# Fitting a minibinder to a response regulator receiver protein

The starting design is an 80-residue minibinder that lays its second and third helices against a response regulator receiver protein from Desulfobacterales. The target sequence may represent just one domain of that protein.

Target: MPHILIVDDDTSIQKMLKIFFENKNYQVTLASDGREATYLQSKNPADIILTDIFMPEKEGLETIREIRERHPHTKIIAMSGGAFYRAPNDYLTIAQKIGADDVICKPFELKEINEKILQLTASEEA

Starting design: SKERIKRIIEAIKKLLKELEELGNKSPEKKYFKEQLKIYLDFLEDLQKNGGNEEDVQAVLAYIQNIMAQVKEYLKEEKSQ

Backbone model:
Amino acid sequence: MPHILIVDDDTSIQKMLKIFFENKNYQVTLASDGREATYLQSKNPADIILTDIFMPEKEGLETIREIRERHPHTKIIAMSGGAFYRAPNDYLTIAQKIGADDVICKPFELKEINEKILQLTASEEA
Amino acid sequence: SKERIKRIIEAIKKLLKELEELGNKSPEKKYFKEQLKIYLDFLEDLQKNGGNEEDVQAVLAYIQNIMAQVKEYLKEEKSQ
């Protein structure tokens, strides 16, 4: 059973994604910030992390770096909320440079997220 | 229930139309439009696929809370 860790401080987004991925037979873990995500990842590593990068600043980007370093096989998709409201494209570019495997801008479609995950897992000959 | 989800979908479509009609550009308007579009996509998936009832009821409550915030935003913008 594939395991996804969803990192977003928006409870509605968390629960929507939980329902969607559980219907696809994922084990789903929810985290509201990078410290919680790092802790939960250390206890039960996910195969895929879907993380909003606009949680308290550097902590979000450091979370991607730390997880990449400690869990090099975990796939990381970075996403931003509010397109250009809170953060410019620089944060997504930085996330890509520090090891996110793909990026997505809000608003997203669930199909888009699922397709990106399938592409990332299919390219890794299991 | 499916009937509740259907009513929320229709209400979201109405709110999105009202937001479009404001004509202003603000970060708050952009945020609300983004959230409502995400919710609409999810609700259409939920109608087809369902989910754990407790989780579904919880997420619908969160969506309705955001819808109430959008209604308040629209009320303020129209009163100016």

None of these binders has been made or assayed, so all structures and effects on binding are predictions.

From helix 2, the binder's Ile38 and Phe42 rest on a hydrophobic patch that includes the target's Met16, Ile19, Pro107, Phe108 and Leu110. From helix 3, Val59 lies against the target's Lys15, Met16 and Ile19. Polar groups surround this centre, among them the target's Asp10, Ser12, Lys18, Asn23 and Glu109.

Every substitution is in the binder. Each mutant is built from and compared with the template, meaning the best design so far.

## Helices 2 and 3 across the target's face

What happens with Asp41→Glu + Val59→Pro, one substitution in each helix?

Result: Computed binding goes down sharply, and the mutant has no reliable docked position. In the template, Asp41 hydrogen-bonds to the backbone of the target's Leu110, while Val59 packs against the target's Lys15, Met16 and Ile19. Proline lacks the backbone NH that a helix needs, and glutamate carries its charge farther out than aspartate. Either could disturb the fit, so neither can be blamed alone. The template is unchanged.

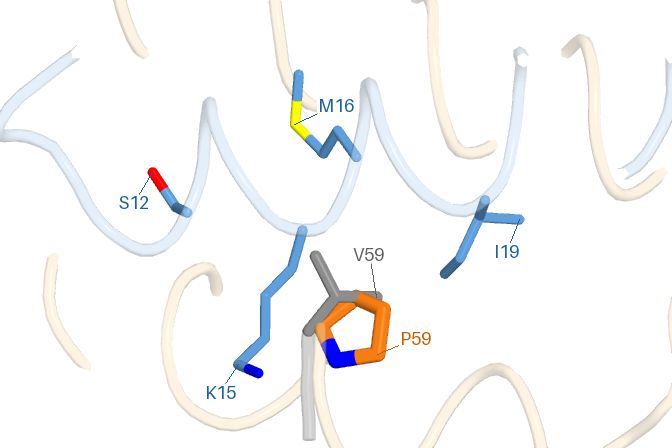
Val59→Pro, overlaid on the template's pose near the target's Lys15, Met16 and Ile19, with the old side chain gray, the new one orange and target residues blue. These views use one predicted model apiece and draw its polar contacts as dashes; the discussion ignores those that don't recur across predictions.

How does Lys37→Ile, in helix 2, fare?

Result: The modelled interaction gets stronger. Both side chains lie against the target's Pro107, so the gain comes without a new partner. A compact hydrocarbon plausibly suits the nonpolar proline ring better than a flexible, charged lysine does. Ile37 joins the template.

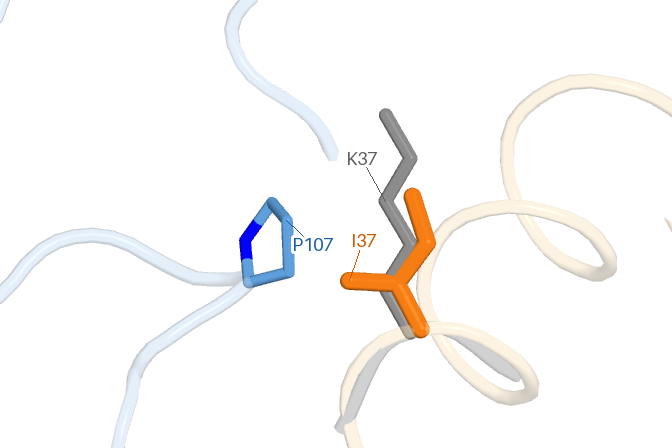
Lys37→Ile beside the target's Pro107.

What follows from Tyr39→Arg + Ala58→Asp, which puts a charge on each helix?

Result: The pair is expected to enhance affinity. Arg39 keeps the tyrosine's hydrogen bond to the target's Ser12 and its packing on Met16, and adds a salt bridge to the target's Asp10. Ala58 has no consistent partner in this template, whereas Asp58 forms a salt bridge with the target's Lys15, as the binder's Asp55 now does too.

Elsewhere, the binder's Gln35 loses its hydrogen bond to the target's Asp10, Ile38 leaves the target's Met16, and Asp41 eases away from the like charge of the target's Glu109. Better charge matching is a likely explanation, though the credit cannot be divided. Both substitutions are carried forward.

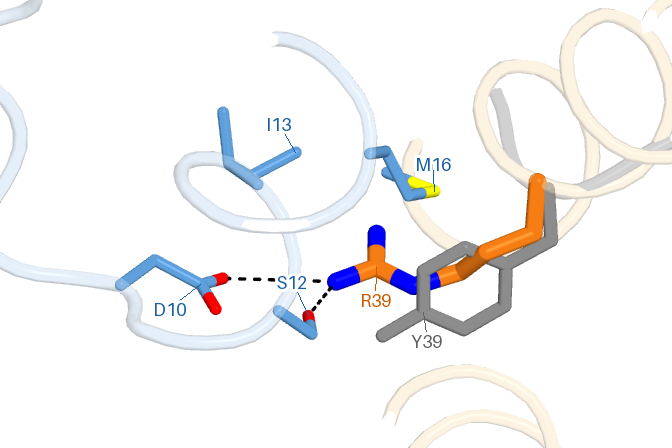
Tyr39→Arg with the target's Asp10, Ser12, Ile13 and Met16.

## The hydrophobic centre and its charged border

What is the effect of Asp41→Glu + Phe42→Met, at neighbouring positions in helix 2?

Result: The combination is predicted to be severely damaging, and no dependable binding arrangement emerges. The template's Phe42 spans the target's Met16, Ile19 and Leu110. Methionine is also hydrophobic, but it is more flexible and has no broad ring. Glu41 again comes with a second substitution, so its own effect remains unknown. Neither is kept.

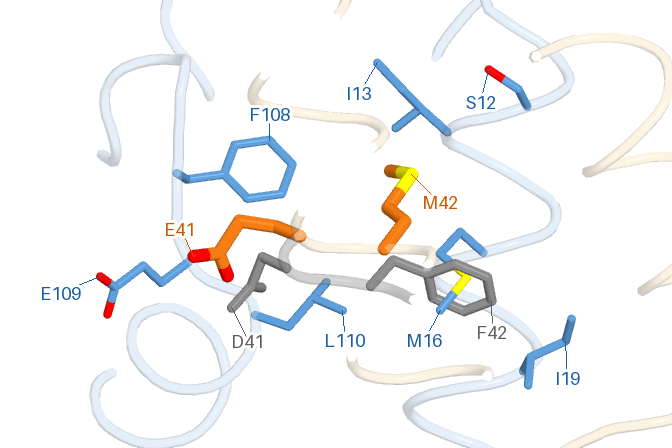
Phe42→Met and Asp41→Glu near the target's Met16, Ile19, Glu109 and Leu110.

Where does Ile38→Phe + Asp55→Met take the design?

Result: Computed binding goes down. Phe38 retains contact with the target's Ile13 and Phe108 and reaches Met16 and Leu110, but gives up Lys106 and Pro107. The binder's Asp45 also loses touch with the target's Leu110. On helix 3, Met55 lies along the target's Lys15, Lys18 and Ile19 but cannot make the aspartate's salt bridges to the lysines. Shifted packing, lost charge pairing or both may be responsible, and the template stands.

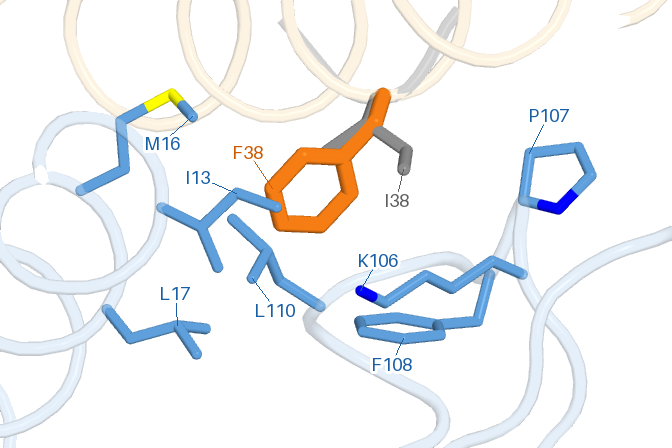
Ile38→Phe among the target's Ile13, Met16, Lys106, Pro107, Phe108 and Leu110.

What does Asp58→His do in helix 3?

Result: The modelled interaction gets much weaker. The salt bridge to the target's Lys15 disappears, and histidine only grazes that residue. A mostly neutral ring is a poor replacement for a carboxylate facing lysine. Since nothing else is substituted, this suggests that the negative charge matters here, although the ring's bulk could also contribute. Asp58 stays.

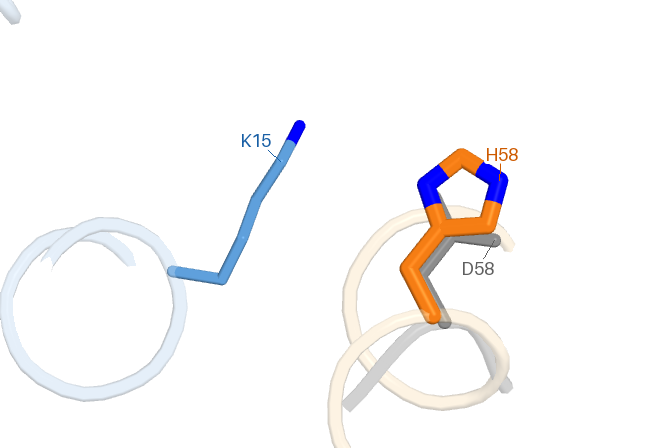
Asp58→His next to the target's Lys15.

How does the complex respond to Phe42→His?

Result: This substitution is expected to reduce affinity greatly, and the binder's placement becomes uncertain. Histidine keeps a flat ring, but one that is smaller and more polar. It is probably a poor match for the greasy surface of the target's Met16, Ile19 and Leu110. The template keeps Phe42.

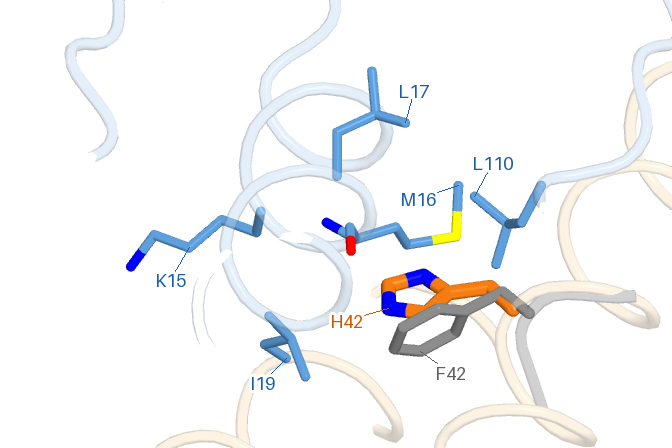
Phe42→His, overlaid on the template's pose near the target's Met16, Ile19 and Leu110.

And what about Phe42→Ile?

Result: Computed binding goes down steeply, again without a trustworthy docked structure. Isoleucine is thoroughly nonpolar, but it is shorter and branches close to the backbone. Together with the histidine and methionine mutants, this suggests that covering the target's Met16, Ile19 and Leu110 takes a side chain that is both broad and hydrophobic. Phe42 remains.

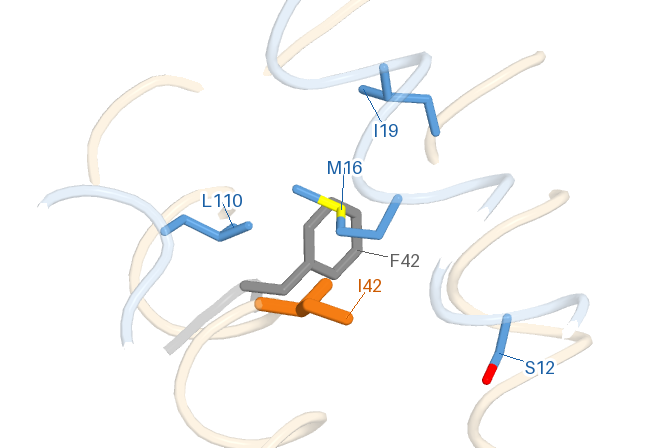
Phe42→Ile with the target's Ser12, Met16, Ile19 and Leu110.

## Along helix 2 and into the loop

What comes of Lys30→Arg + Asp45→Ala, toward opposite ends of helix 2?

Result: The modelled interaction gets weaker. Position 30 is marginal either way: lysine brushes the target's Gly82 and Ala83, and arginine brushes its Tyr85. Asp45 packs against the target's Phe20 and Leu110, whereas the shorter alanine keeps only a faint contact with Leu110. That lost packing is a plausible cause, but it is not tested alone. The mutant is set aside.

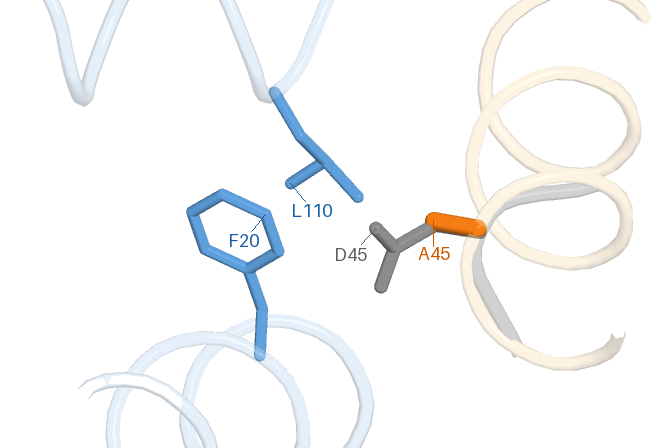
Asp45→Ala beside the target's Phe20 and Leu110.

What happens with Gly50→Asp, in the loop between helices 2 and 3?

Result: It is predicted to be highly damaging, leaving no convincing bound arrangement. Gly50 hydrogen-bonds through its backbone to the target's Asn23. Glycine can adopt backbone angles that strain other residues, so aspartate may distort the turn that presents this bond. Gly50 is retained.

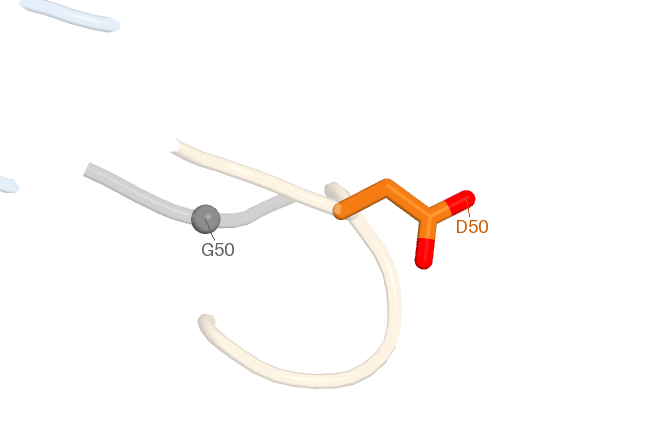
Gly50→Asp overlaid on the template's pose, with no target residue near enough to be drawn.

How does Asp41→Phe affect the design?

Result: Computed binding goes down a long way. The ring packs on the target's Phe108 and Glu109, but it cannot make the aspartate's hydrogen bond to the target's Leu110 backbone. The binder's Ile38 also comes off the target's Phe108, and Asp45 comes off Leu110. The new packing apparently fails to repay the lost bond and the disturbed neighbours. The template keeps Asp41.

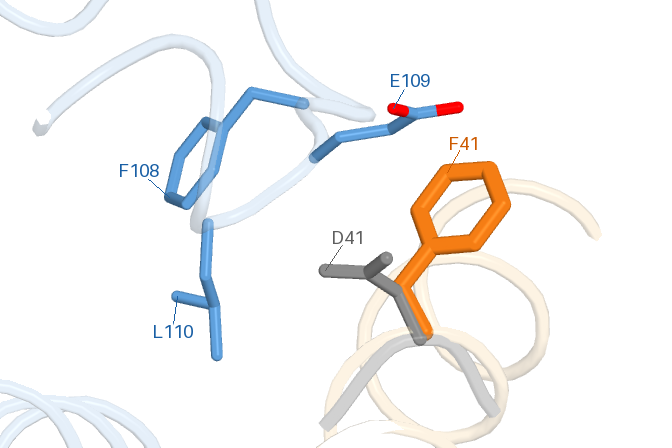
Asp41→Phe with the target's Phe108, Glu109 and Leu110.

What is the outcome of Arg39→Gln + Leu46→Ile, both in helix 2?

Result: The pair is expected to reduce affinity substantially. Shorter and uncharged, Gln39 loses the salt bridge to the target's Asp10 and the hydrogen bond to Ser12, and only skims Met16. Position 46 makes slight contact with the target's Ile19 both before and after. The binder's Ile38 regains the target's Met16, but Asp55 loses its salt bridge to the target's Lys15. The contacts point toward position 39, though an effect of Ile46 on the helix cannot be excluded. Neither substitution is adopted.

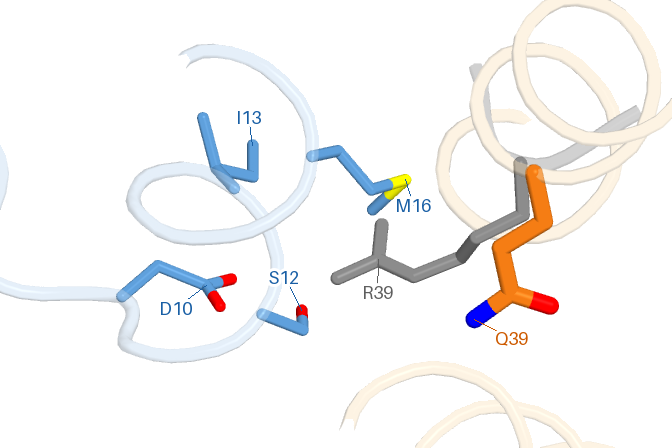
Arg39→Gln near the target's Asp10, Ser12, Ile13 and Met16.

## Around the rim of the interface

What does Tyr62→Met bring to helix 3?

Result: The substitution is predicted to be advantageous. Methionine packs on the target's Thr11 and Ser12, just as tyrosine does, so the contacts do not explain the gain. Its flexible chain may settle against these small residues more easily than a rigid ring. Met62 enters the template.

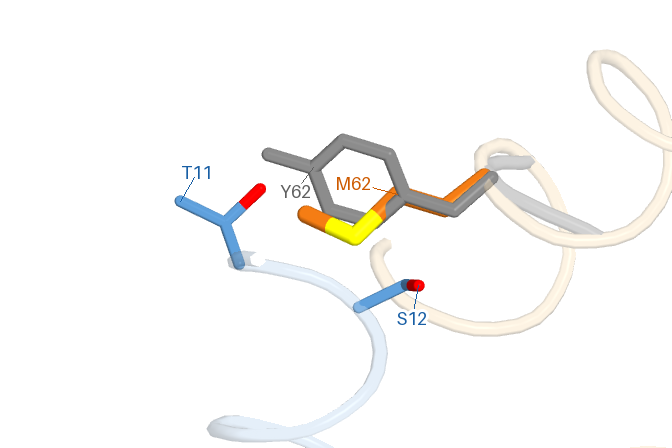
Tyr62→Met against the target's Thr11 and Ser12.

How does Glu28→Gln + Lys30→Asp play out near the beginning of helix 2?

Result: The pair is predicted to be tolerated, with binding about the same. Glu28 rests on the target's Phe84, while Gln28 only brushes it. Lys30 has no regular partner in this template, and Asp30 just reaches the target's Ala83. Meanwhile, the binder's Glu34 gains packing on the target's Gly82 and a hydrogen bond to the Ala83 backbone. These changes may cancel, or this edge may contribute little. The template is left as it is.

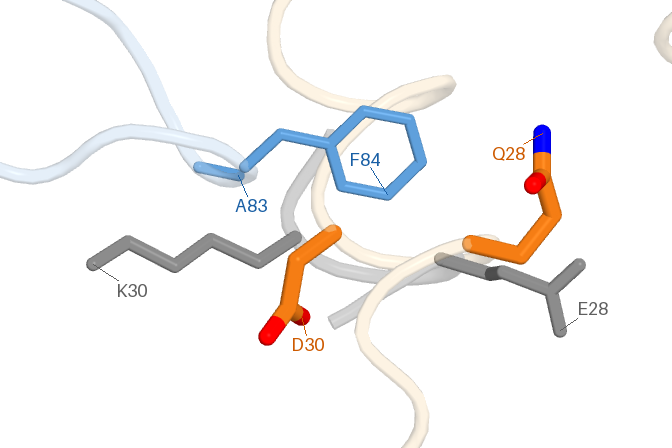
Glu28→Gln and Lys30→Asp near the target's Ala83 and Phe84.

What does Asp41→Phe do now that the template carries Met62?

Result: Once more, the modelled interaction gets far weaker. In this template Asp41 sits close to the like charge of the target's Glu109, and phenylalanine removes that pairing while packing on Phe108 and Glu109. However, the hydrogen bond to the target's Leu110 backbone is lost, and the binder's Ile38 again leaves the target's Phe108. Those losses seem to outweigh any relief from repulsion, so Asp41 stays.

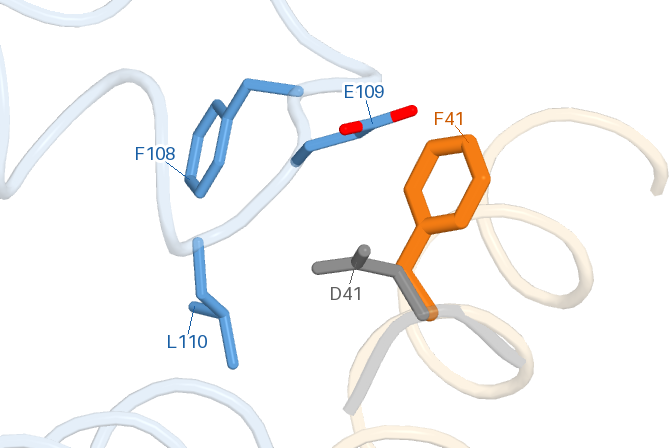
Asp41→Phe alongside the target's Phe108, Glu109 and Leu110.

What difference does Asp55→Glu make in helix 3?

Result: Computed binding holds roughly steady. Glu55 keeps the salt bridge to the target's Lys18 and the packing on Ile19, and is still near the like-charged Glu22. It gives up the target's Lys15, perhaps at little cost because the binder's Asp58 also pairs with that lysine. With no clear gain, the template retains Asp55.

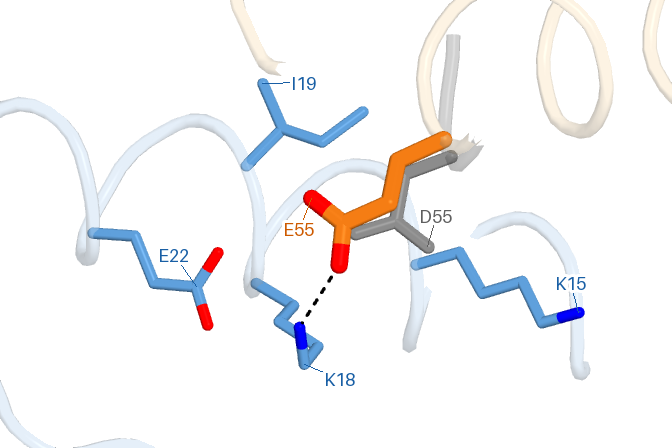
Asp55→Glu among the target's Lys15, Lys18, Ile19 and Glu22.

What happens when Asp41→Arg reverses the charge at that position?

Result: The reversal is expected to reduce affinity, though less than phenylalanine does. Arg41 forms a salt bridge with the target's Glu109 and hydrogen-bonds to the backbone of its Pro107 and Phe108. Yet, like phenylalanine, it loses the bond to the target's Leu110 backbone. A short side chain able to accept that hydrogen bond appears to be worth more here than a complementary charge. Asp41 is kept.

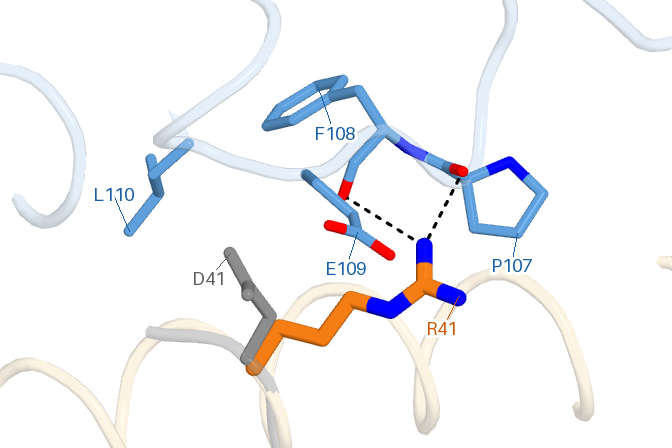
Asp41→Arg with the target's Pro107, Phe108, Glu109 and Leu110.

## The whole interface

The best design carries Lys37→Ile + Tyr39→Arg + Ala58→Asp + Tyr62→Met. Its modelled interaction is far stronger than that of the starting design, and its interface is predicted with confidence.

Final design: SKERIKRIIEAIKKLLKELEELGNKSPEKKYFKEQLIIRLDFLEDLQKNGGNEEDVQDVLAMIQNIMAQVKEYLKEEKSQ

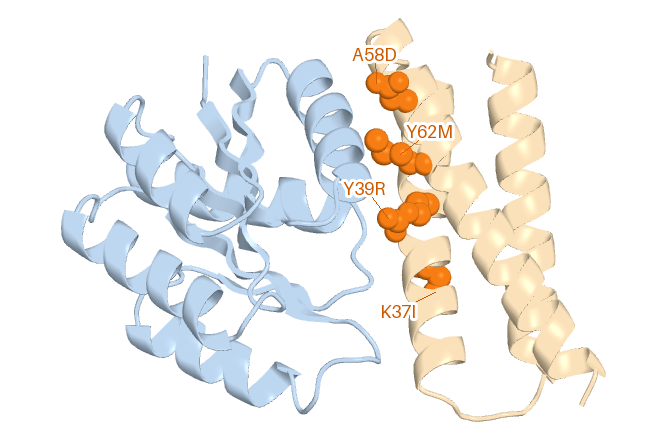
The final complex, with the target pale blue, the binder pale orange and side chains that differ from the start shown as orange spheres.

At the centre, the predictions favor a broad hydrophobic ring, the binder's Phe42, over the target's Met16, Ile19 and Leu110. Ile38 and Val59 flank it, although neither was varied alone. At the edges, they favor Ile37 against the target's Pro107 and Met62 against its Thr11 and Ser12.

Around that centre, they favor specific polar partners: Arg39 for the target's Asp10 and Ser12, Asp58 for its Lys15, and either aspartate or glutamate at position 55 for its Lys18. They also favor keeping Asp41 bonded to the target's Leu110 backbone despite the nearby Glu109, and Gly50 in the loop beside the target's Asn23.

The substitutions to avoid, by these predictions, are smaller or more polar residues at binder position 42, bulky ones at 41, histidine at 58 and aspartate at 50. Proline at 59, glutamine at 39 and alanine at 45 are also suspect, but each was seen only alongside another substitution.